# Antibody substitutions against an Actinomycetota glyoxalase

The target is a glyoxalase from Actinomycetota.

Target sequence: MPSTTSSITEIGRVIIPVADQDRALAFYTEKLGLDVIADIPFGEGDRWIEVAPPGARTAVAFGPVLDGRVGVPTGVSFKTPDADALHDELAARGVDVDDVIAPPGAPRMFFFRDADSNTLHAAQEV

Starting antibody Fv, numbered sequentially along each chain: VH: QVQLTESGPGLVAPSQSLSITCTVSGFSLTSYSVHWVRQPPGKGLEWLVVIKKDGLAFYNSALKSRLSISKDNSKSQVFLKMNSLQTDDTAMYYCARDRYFEYWGQGTTLTVSS VL: DIELTQSPATLSVTPGDSVSLSCRASQSVLYNLHWYQQKSHESPRLLIKYPFQRMSGIPSRFSGSGSGTDFTLSINSVETEDFGMYFCQQSPSSDYTFGGGTKLEIK

This is the structural model for those sequences.
Amino acid sequence: MPSTTSSITEIGRVIIPVADQDRALAFYTEKLGLDVIADIPFGEGDRWIEVAPPGARTAVAFGPVLDGRVGVPTGVSFKTPDADALHDELAARGVDVDDVIAPPGAPRMFFFRDADSNTLHAAQEV
Amino acid sequence: QVQLTESGPGLVAPSQSLSITCTVSGFSLTSYSVHWVRQPPGKGLEWLVVIKKDGLAFYNSALKSRLSISKDNSKSQVFLKMNSLQTDDTAMYYCARDRYFEYWGQGTTLTVSS
Amino acid sequence: DIELTQSPATLSVTPGDSVSLSCRASQSVLYNLHWYQQKSHESPRLLIKYPFQRMSGIPSRFSGSGSGTDFTLSINSVETEDFGMYFCQQSPSSDYTFGGGTKLEIK
């Protein structure tokens, strides 16, 4: 079978559930140091907000405030050159961080929570 | 030196409310989350609720309408309230520290009986 | 909710046997799976934080493995103090859930 070519060029954004878009924006910009890529009107008084690391092409997005669940495992994994340094920086900023772990055969990593208690991940670049 | 100690009424009639207290020592409630977990006699563990270090609370979704949690950081106390008790709420009630439940109290028994 | 299924429900062994206890999650928890021991009339005790991190004071005969959805707690050469209940628990969802438990008992 010939391989399928793809018109998909990149993963543009990952949507994270939030209860309060301003609180979420403050966390991702002030605690994580991400840049605001977009903050635009979206429906009846709601916003579409995207944040990303400087120079990154993939963003995290928060859509309208939903009557849905927060405190979810997002599956979002951030890369960092130094997982221990990032861990200590986030802890000092009051972020709810777990210990750094070193699973066999995997890079150093840790899990942490955003302002809505969604679980995020950071892993050391190989 | 880390200790959690539960205290509660022991016996409560159906339809009444439970109020139980977790008193902690050896750590600050501003630095660690505290959870409530229960265990019916001869059965497994059921997580009820967490109060986070910043005061936010997350509840077992099946029980959320009947539970409330609060704390007093200065008194090192966490308070659990459960309304509309039924006989199947009979269990050992534990408080525990952190999402890994590294430290547990000895538990307090609640019996819901006429 | 993330549902955790433990098997077997009961495991009857002779001291000196080696055993494996299974925990399966209904969706991936990556490494956020923890193991507890509960002896009769005692509070649960954290054995292993994440699948592989033994807590201080836990004997080396206990080990854990797995990631994602399938996890194993292994006890090499079971000792008499090891009999009791074993639970797994997930932490990436704020609706923290436990498995139903495995009873390790003397044959």
């Amino acid at each position: 079978m010939p391989s399928t070519t793809s018109s998909i060029t990149e993963i543009g954004r990952v949507i994270i559930p939030v209860a309060d878009q301003d609180r979420a924006l403050a966390f991702y910009t002030e605690k994580l140091g991400l840049d605001v890529i977009a903050d635009i009107p979206f429906g009846e008084g709601d916003r579409w907000i995207e944040v990303a690391p400087p120079g990154a092409r993939t963003a995290v997005a928060f859509g309208p405030v939903l009557d849905g669940r927060v405190g979810v495992p997002t599956g979002v994994s951030f890369k960092t050159p130094d997982a221990d340094a990032l861990h200590d920086e986030l802890a000092a900023r009051g972020v709810d961080v777990d210990d750094v772990i070193a699973p066999p055969g995997a890079p150093r990593m840790f899990f942490f929570r955003d302002a809505d208690s969604n679980t995020l991940h950071a892993a050391q670049e190989v | 030196q880390v200790q959690l100690t539960e205290s509660g009424p022991g016996l409560v009639a159906p339809s009444q409310s439970l109020s139980i207290t977790c008193t902690v020592s050896g750590f600050s409630l501003t630095s660690y989350s505290v959870h409530w977990v229960r265990q019916p006699p001869g059965k497994g563990l059921e997580w009820l609720v967490v109060i986070k270090k910043d005061g936010l609370a997350f509840y077992n979704s099946a029980l959320k309408s009947r539970l409330s949690i609060s704390k007093d950081n200065s008194k090192s106390q966490v308070f659990l309230k459960m309304n509309s008790l039924q006989t199947d709420d009979t269990a050992m009630y534990y408080c525990a520290r952190d999402r890994y439940f590294e430290y547990w109290g000895q538990g307090t028994t609640l019996t819901v009986s006429s | 909710d993330i549902e955790l299924t433990q098997s077997p429900a009961t495991l009857s062994v002779t001291p000196g046997d080696s055993v494996s206890l299974s925990c399966r999650a209904s969706q991936s928890v990556l490494y956020n799976l923890h193991w507890y021991q509960q002896k009769s009339h005692e509070s649960p005790r954290l054995l292993i934080k994440y699948p592989f991190q033994r807590m201080s004071g836990i004997p080396s005969r206990f080990s854990g493995s797995g990631s994602g959805t399938d996890f194993t707690l292994s006890i090499n050469s079971v000792e008499t103090e090891d009999f009791g209940m074993y639970f797994c628990q997930q932490s990436p969802s704020s609706d923290y859930t436990f498995g139903g438990g495995t009873k390790l008992e003397i044959k």

All structures and binding effects here are computed, not measured.

## Trial 1. Heavy Leu56 to Arg, light Tyr31 to His

Heavy Leu56, in CDR-H2, only grazes target Ala115, while light Tyr31, in CDR-L1, rests against target Pro103 and Met109. For the double variant, binding probably deteriorates sharply relative to the parent, the best design so far.

No reliable binding mode emerges, so there are no new contacts to inspect. Histidine is smaller and more polar than tyrosine and may cover this nonpolar patch poorly, but the arginine could also be responsible. The starting design remains the parent.

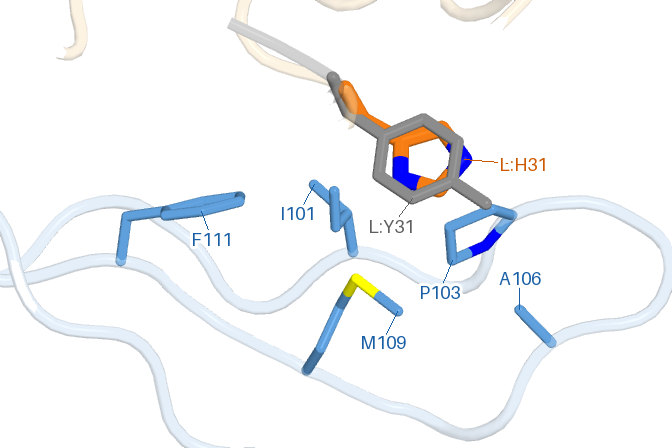
Light Tyr31 to His near target Pro103, Met109 and Phe111, with the old side chain gray, the new one orange and target residues blue. Only one of the repeated predictions is pictured each time, with dashes for its possible hydrogen bonds; a bond that most other predictions lack is treated as absent in the text.

## Trial 2. Heavy Arg99 to Leu, light Ser94 to Gly

Heavy Arg99, in CDR-H3, forms salt bridges with target Asp96 and Asp98 and lies against the like-charged target Arg113. Light Ser94, in CDR-L3, touches target Gly71, and their backbones share a hydrogen bond. Relative to the parent, the variant's predicted affinity is greatly lowered.

The complex cannot be modelled with confidence. Leucine offers the aspartates no polar partner, and glycine may loosen CDR-L3; either could explain the loss. Neither is kept.

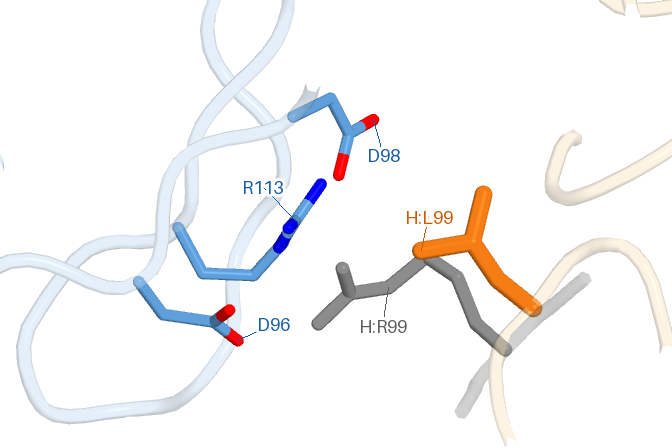
Heavy Arg99 to Leu, with target Asp96, Asp98 and Arg113.

## Trial 3. Light Tyr31 to Met

Here light Tyr31, the neighbor of target Pro103 and Met109, changes alone. Against the target, the variant is predicted to perform far worse than the parent.

Again the antibody finds no dependable placement. Methionine is hydrophobic but flexible, so the patch seems to need more than nonpolar bulk, perhaps a broad, flat ring against the proline. Tyrosine stays.

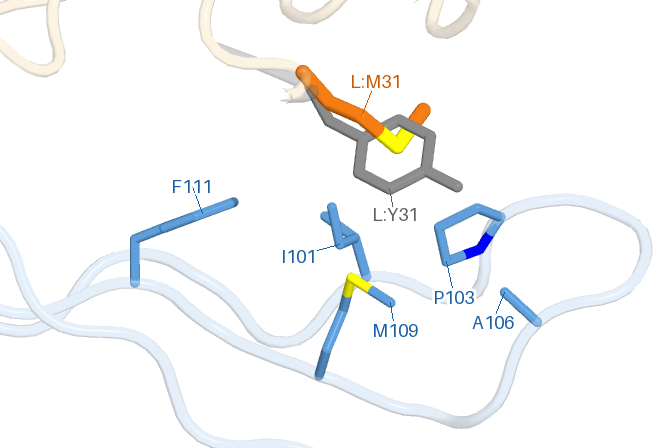
Light Tyr31 to Met, with target Ile101, Pro103, Met109 and Phe111.

## Trial 4. Heavy Arg99 to His

Heavy Arg99, which bridges target Asp96 and Asp98 beside Arg113, is now the only residue replaced. Compared with the parent, the computed outcome is essentially flat for binding.

His99 lies against Asp98 and hydrogen-bonds to it, and heavy Phe58 gains contact with target Asp116. The salt bridges thus appear dispensable when a polar partner remains, possibly because repulsion from Arg113 also eases. The parent keeps arginine.

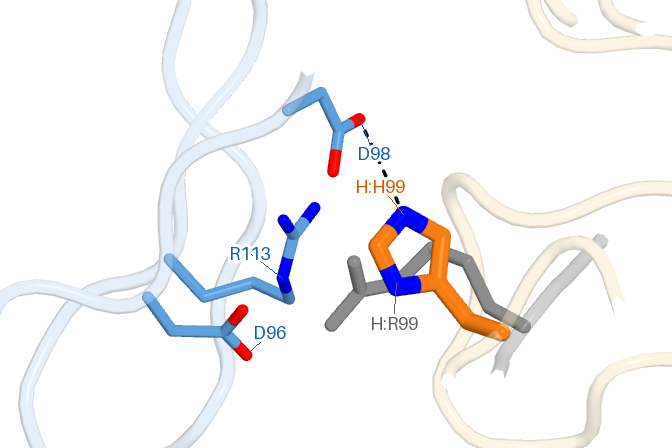
Heavy Arg99 to His, with target Asp96, Asp98 and Arg113.

## Trial 5. Light Tyr50 to Leu

Light Tyr50, in CDR-L2, hydrogen-bonds to target Asp98 and leans on target Ile101 and Phe111. The predicted verdict on this variant is a severely impaired binder.

No convincing complex is obtained. Leucine cannot form the hydrogen bond, and its branched shape may fit poorly in this parent, though without a structure the cause is uncertain. The substitution is discarded.

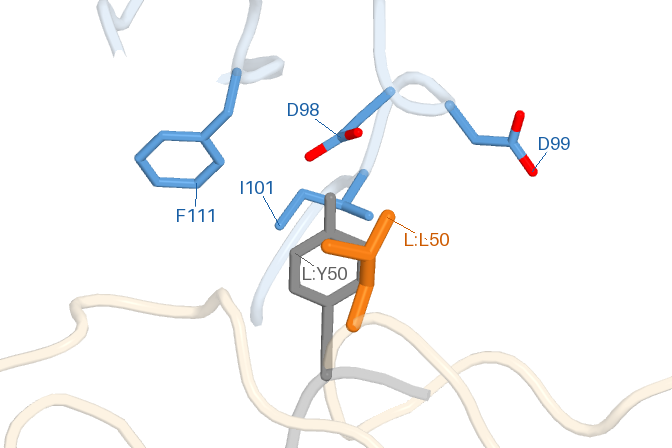
Light Tyr50 to Leu, with target Asp98, Asp99, Ile101 and Phe111.

## Trial 6. Light Leu30 to Gln, light Ser94 to Val

Light Leu30, in CDR-L1, touches target Phe111, and light Ser94 pairs with the backbone of target Gly71. Following these substitutions, predicted binding is enhanced.

Gln30 and Val94 preserve those contacts, and heavy Lys53 gains a hydrogen bond to the backbone of target Gly94. Branched valine may steady the backbone pairing, but the similar local contacts leave the gain largely unexplained. Both substitutions enter the new parent.

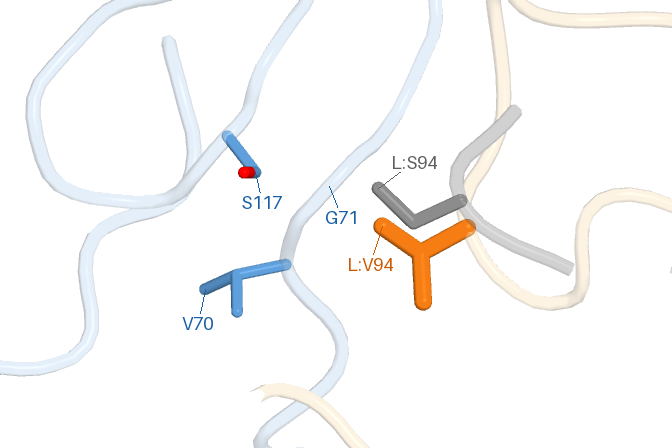
Light Ser94 to Val, with target Val70, Gly71 and Ser117.

## Trial 7. Light Lys49 to Gly, light Pro92 to Ala

Light Lys49, a framework residue, forms a salt bridge with target Asp99. Light Pro92, in CDR-L3, sits against target Pro73 and Thr119, with a backbone hydrogen bond to the latter. For this variant, binding probably improves.

Gly49 has no lasting target contact, Ala92 retains only the hydrogen bond, and light Gln53 now reaches target Ile101. Smaller residues may let the loops settle more comfortably, and the salt bridge is apparently expendable. The pair is carried forward, with the credit undivided.

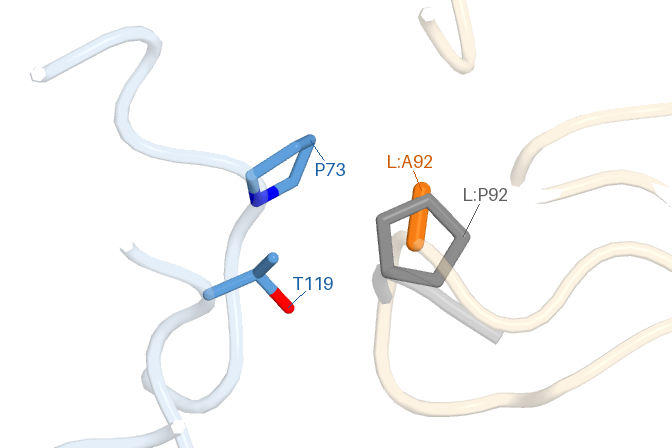
Light Pro92 to Ala, with target Pro73 and Thr119.

## Trial 8. Heavy Leu56 to Met, light Tyr50 to Val

In this parent, heavy Leu56 brushes target Arg23 and Ala115. Light Tyr50 contacts target Asp98, Ile101 and Phe111, hydrogen-bonding to the aspartate. Relative to the parent, the variant's expected affinity is neither clearly raised nor lowered.

Met56 settles against Arg23, Val50 only skims Ile101, and light Gln53 leaves Ile101. Methionine may compensate, or the altered parent may depend less on Tyr50. Either way, the leucine result in trial 5 does not mean that tyrosine is always required. The parent stands.

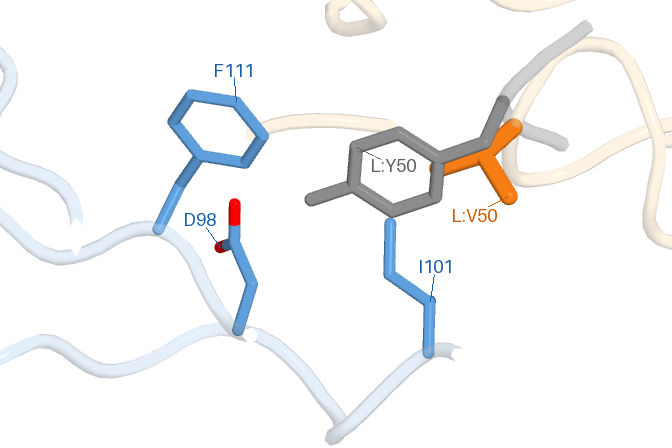
Light Tyr50 to Val, with target Asp98, Ile101 and Phe111.

## Trial 9. Heavy Tyr32 to His, light Val94 to Ala

Heavy Tyr32, in CDR-H1, makes no persistent target contact, whereas light Val94 nestles against target Gly71 and bonds to its backbone. The variant is predicted to perform worse than the parent.

His32 also stays clear of the target. Ala94 keeps the hydrogen bond but loses the close fit against Gly71, and light Gln53 loses Ile101. Position 94 may need more side chain than alanine supplies, although His32 could act indirectly. Both substitutions are dropped.

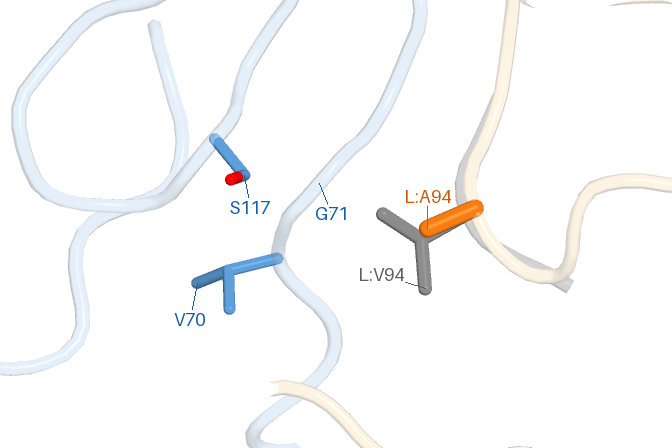
Light Val94 to Ala, with target Val70, Gly71 and Ser117.

## Trial 10. Light Asn32 to Leu, light Pro51 to Gly

Light Asn32, in CDR-L1, touches target Phe111, while light Pro51, in CDR-L2, has no regular target partner. Against the parent, the computed outcome is positive for binding.

Leu32 still meets Phe111, and Gly51 remains out of contact. Heavy Lys53 closes on target Gly94, while contacts lapse between heavy Tyr100 and target Asp98, light Tyr50 and Phe111, and light Gln53 and target Ile101. Leucine plausibly suits an aromatic ring better than a polar amide does, and glycine may relax CDR-L2. Together they define the new parent.

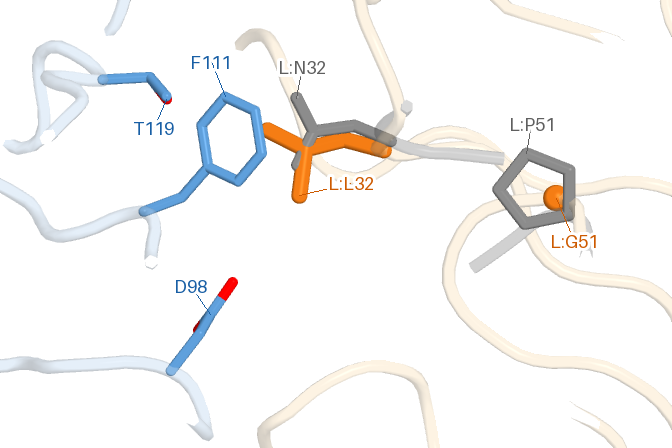
Light Asn32 to Leu and light Pro51 to Gly, with target Asp98, Phe111 and Thr119.

## Trial 11. Light Gln30 to Ile, light Tyr31 to Ser

Light Gln30 adjoins target Phe111, and light Tyr31 now spans target Pro103, Met109 and Phe111. The modelled verdict is a much weaker binder.

Ile30 maintains its contact and light Tyr50 returns to Phe111, but Ser31 gives up Pro103 and Met109 and hardly reaches Phe111. Uncovering that patch is the likelier cause, in line with trial 3, though Ile30 is not tested alone. The parent is unchanged.

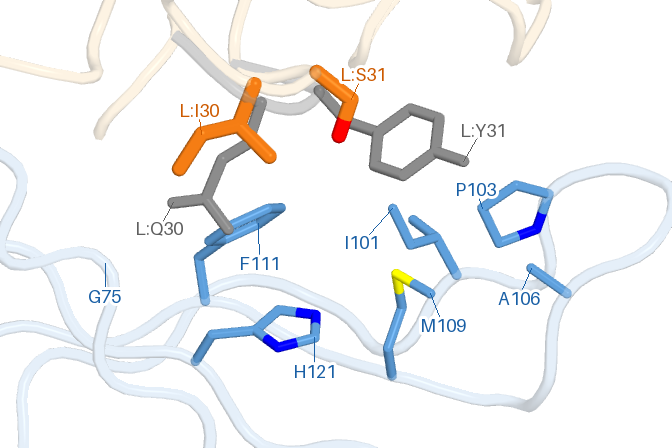
Light Tyr31 to Ser and light Gln30 to Ile, with target residues including Pro103, Met109, Phe111 and His121.

## Trial 12. Light Tyr96 to Ser

Light Tyr96, in CDR-L3, makes only glancing contact with target Arg113 and Ser117. Following the substitution, modelled binding is enhanced.

Ser96 has no stable target contact, but light Ala92 now meets target Pro73, and light Val94 meets Ser117. Heavy Lys52 fits less closely against target Asp96, and heavy Lys53 loses its close fit to target Gly94 and a hydrogen bond to the backbone of target Val95. Removing a bulky, poorly engaged ring probably lets CDR-L3 seat better. Ser96 joins the parent.

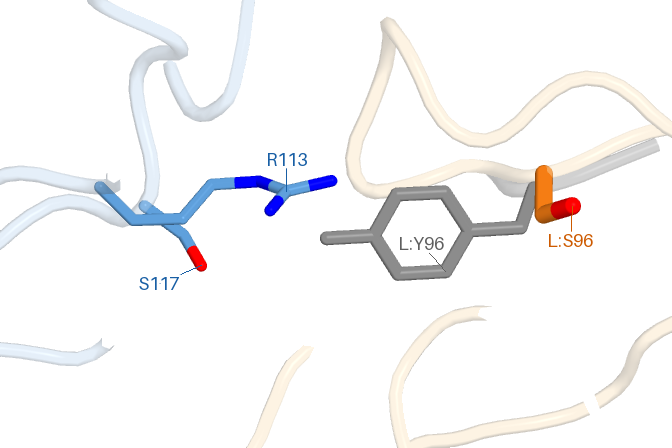
Light Tyr96 to Ser, with target Arg113 and Ser117.

## Trial 13. Heavy Phe58 to Tyr, light Leu32 to Pro

Heavy Phe58, in CDR-H2, lies over target Asp116 and Ser117, and light Leu32 abuts target Phe111. For this variant, binding probably deteriorates greatly.

Tyr58 keeps only Ser117. Pro32 still touches Phe111, as light Tyr50 again does, but hydrogen bonds disappear between the light Ser91 backbone and target Arg113, and between light Ser93 and the target Gly71 backbone. Proline may distort CDR-L1 and the adjacent CDR-L3, or the added hydroxyl may shift the interface. Neither is adopted.

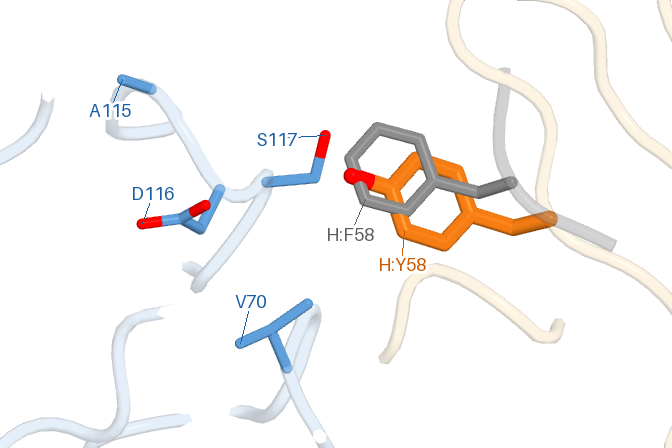
Heavy Phe58 to Tyr, with target Val70, Ala115, Asp116 and Ser117.

## Trial 14. Heavy Ala57 to Lys, heavy Glu102 to Val

Neither heavy Ala57, in CDR-H2, nor heavy Glu102, in CDR-H3, consistently touches the target. Relative to the parent, predicted affinity is about the same.

Lys57 and Val102 are likewise unengaged, which probably explains why the added positive charge matters so little. The parent is retained.

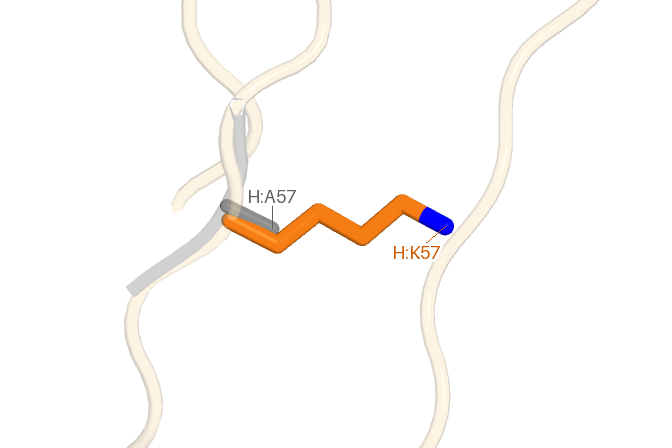
Heavy Ala57 to Lys, with no target residue close enough to be drawn.

## Trial 15. Heavy Phe58 to Gly, light Phe52 to Ala

Heavy Phe58 covers target Asp116 and Ser117, while light Phe52, in CDR-L2, lies along the target loop of Ile101, Ala102, Pro103 and Pro104. The variant is expected to perform worse than the parent.

Both small replacements fall out of contact. The salt bridge from heavy Lys52 to target Asp96 also goes, as does the hydrogen bond from light Ser93 to target Gly71. Both rings plausibly help hold the interface together, though their shares cannot be separated. The phenylalanines stay.

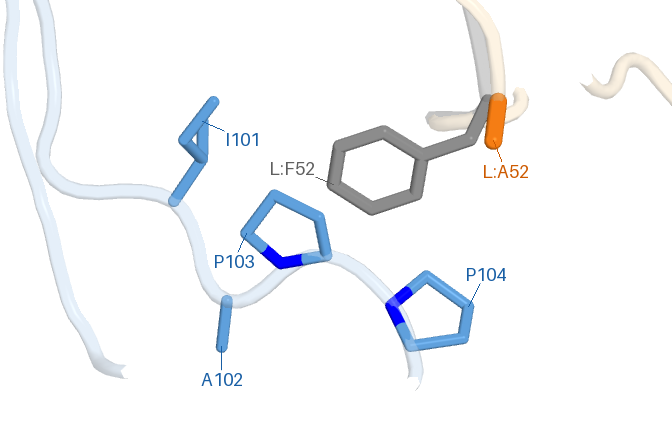
Light Phe52 to Ala, with target Ile101, Ala102, Pro103 and Pro104.

## The final design

The best design comes from trial 12, with a confidently modelled interface and far better predicted binding than the start. Its substitutions are all in the light chain: Leu30 to Gln, Asn32 to Leu, Lys49 to Gly, Pro51 to Gly, Pro92 to Ala, Ser94 to Val and Tyr96 to Ser.

Final sequence: VH: QVQLTESGPGLVAPSQSLSITCTVSGFSLTSYSVHWVRQPPGKGLEWLVVIKKDGLAFYNSALKSRLSISKDNSKSQVFLKMNSLQTDDTAMYYCARDRYFEYWGQGTTLTVSS VL: DIELTQSPATLSVTPGDSVSLSCRASQSVQYLLHWYQQKSHESPRLLIGYGFQRMSGIPSRFSGSGSGTDFTLSINSVETEDFGMYFCQQSASVDSTFGGGTKLEIK

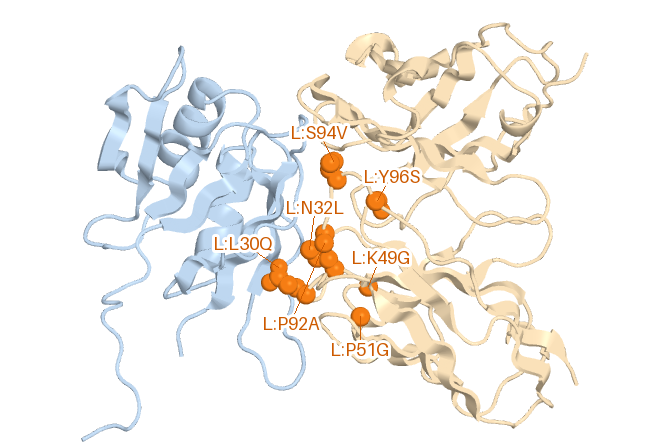
The final complex, with the target pale blue, the binder pale orange and side chains that differ from the start as orange spheres.

## What this target wants from a binder

The predictions favor broad coverage of the target's nonpolar patch, formed by the Ile101 to Pro104 loop and strand residues Met109 and Phe111. Light Tyr31 is the best-supported anchor, with light Phe52 along the loop and light Gln30 and Leu32 against Phe111.

Target Asp96 and Asp98 appear to suit polar partners: heavy Lys52, arginine or histidine at heavy 99, and light Tyr50, whose importance depends on context. A salt bridge to target Asp99 seems unnecessary. Nearby, heavy Phe58 covers target Asp116 and Ser117.

In CDR-L3, the predictions favor hydrogen bonds involving backbone atoms at target Gly71, Arg113 and Thr119, with valine at light 94 and small residues at light 92 and 96. They argue against replacing light Tyr31, against leucine at light 50 in the starting design, and against removing both phenylalanine rings. Leucine at heavy 99, glycine or alanine at light 94, proline at light 32 and tyrosine at heavy 58 also warrant caution, although each is tested only alongside another substitution.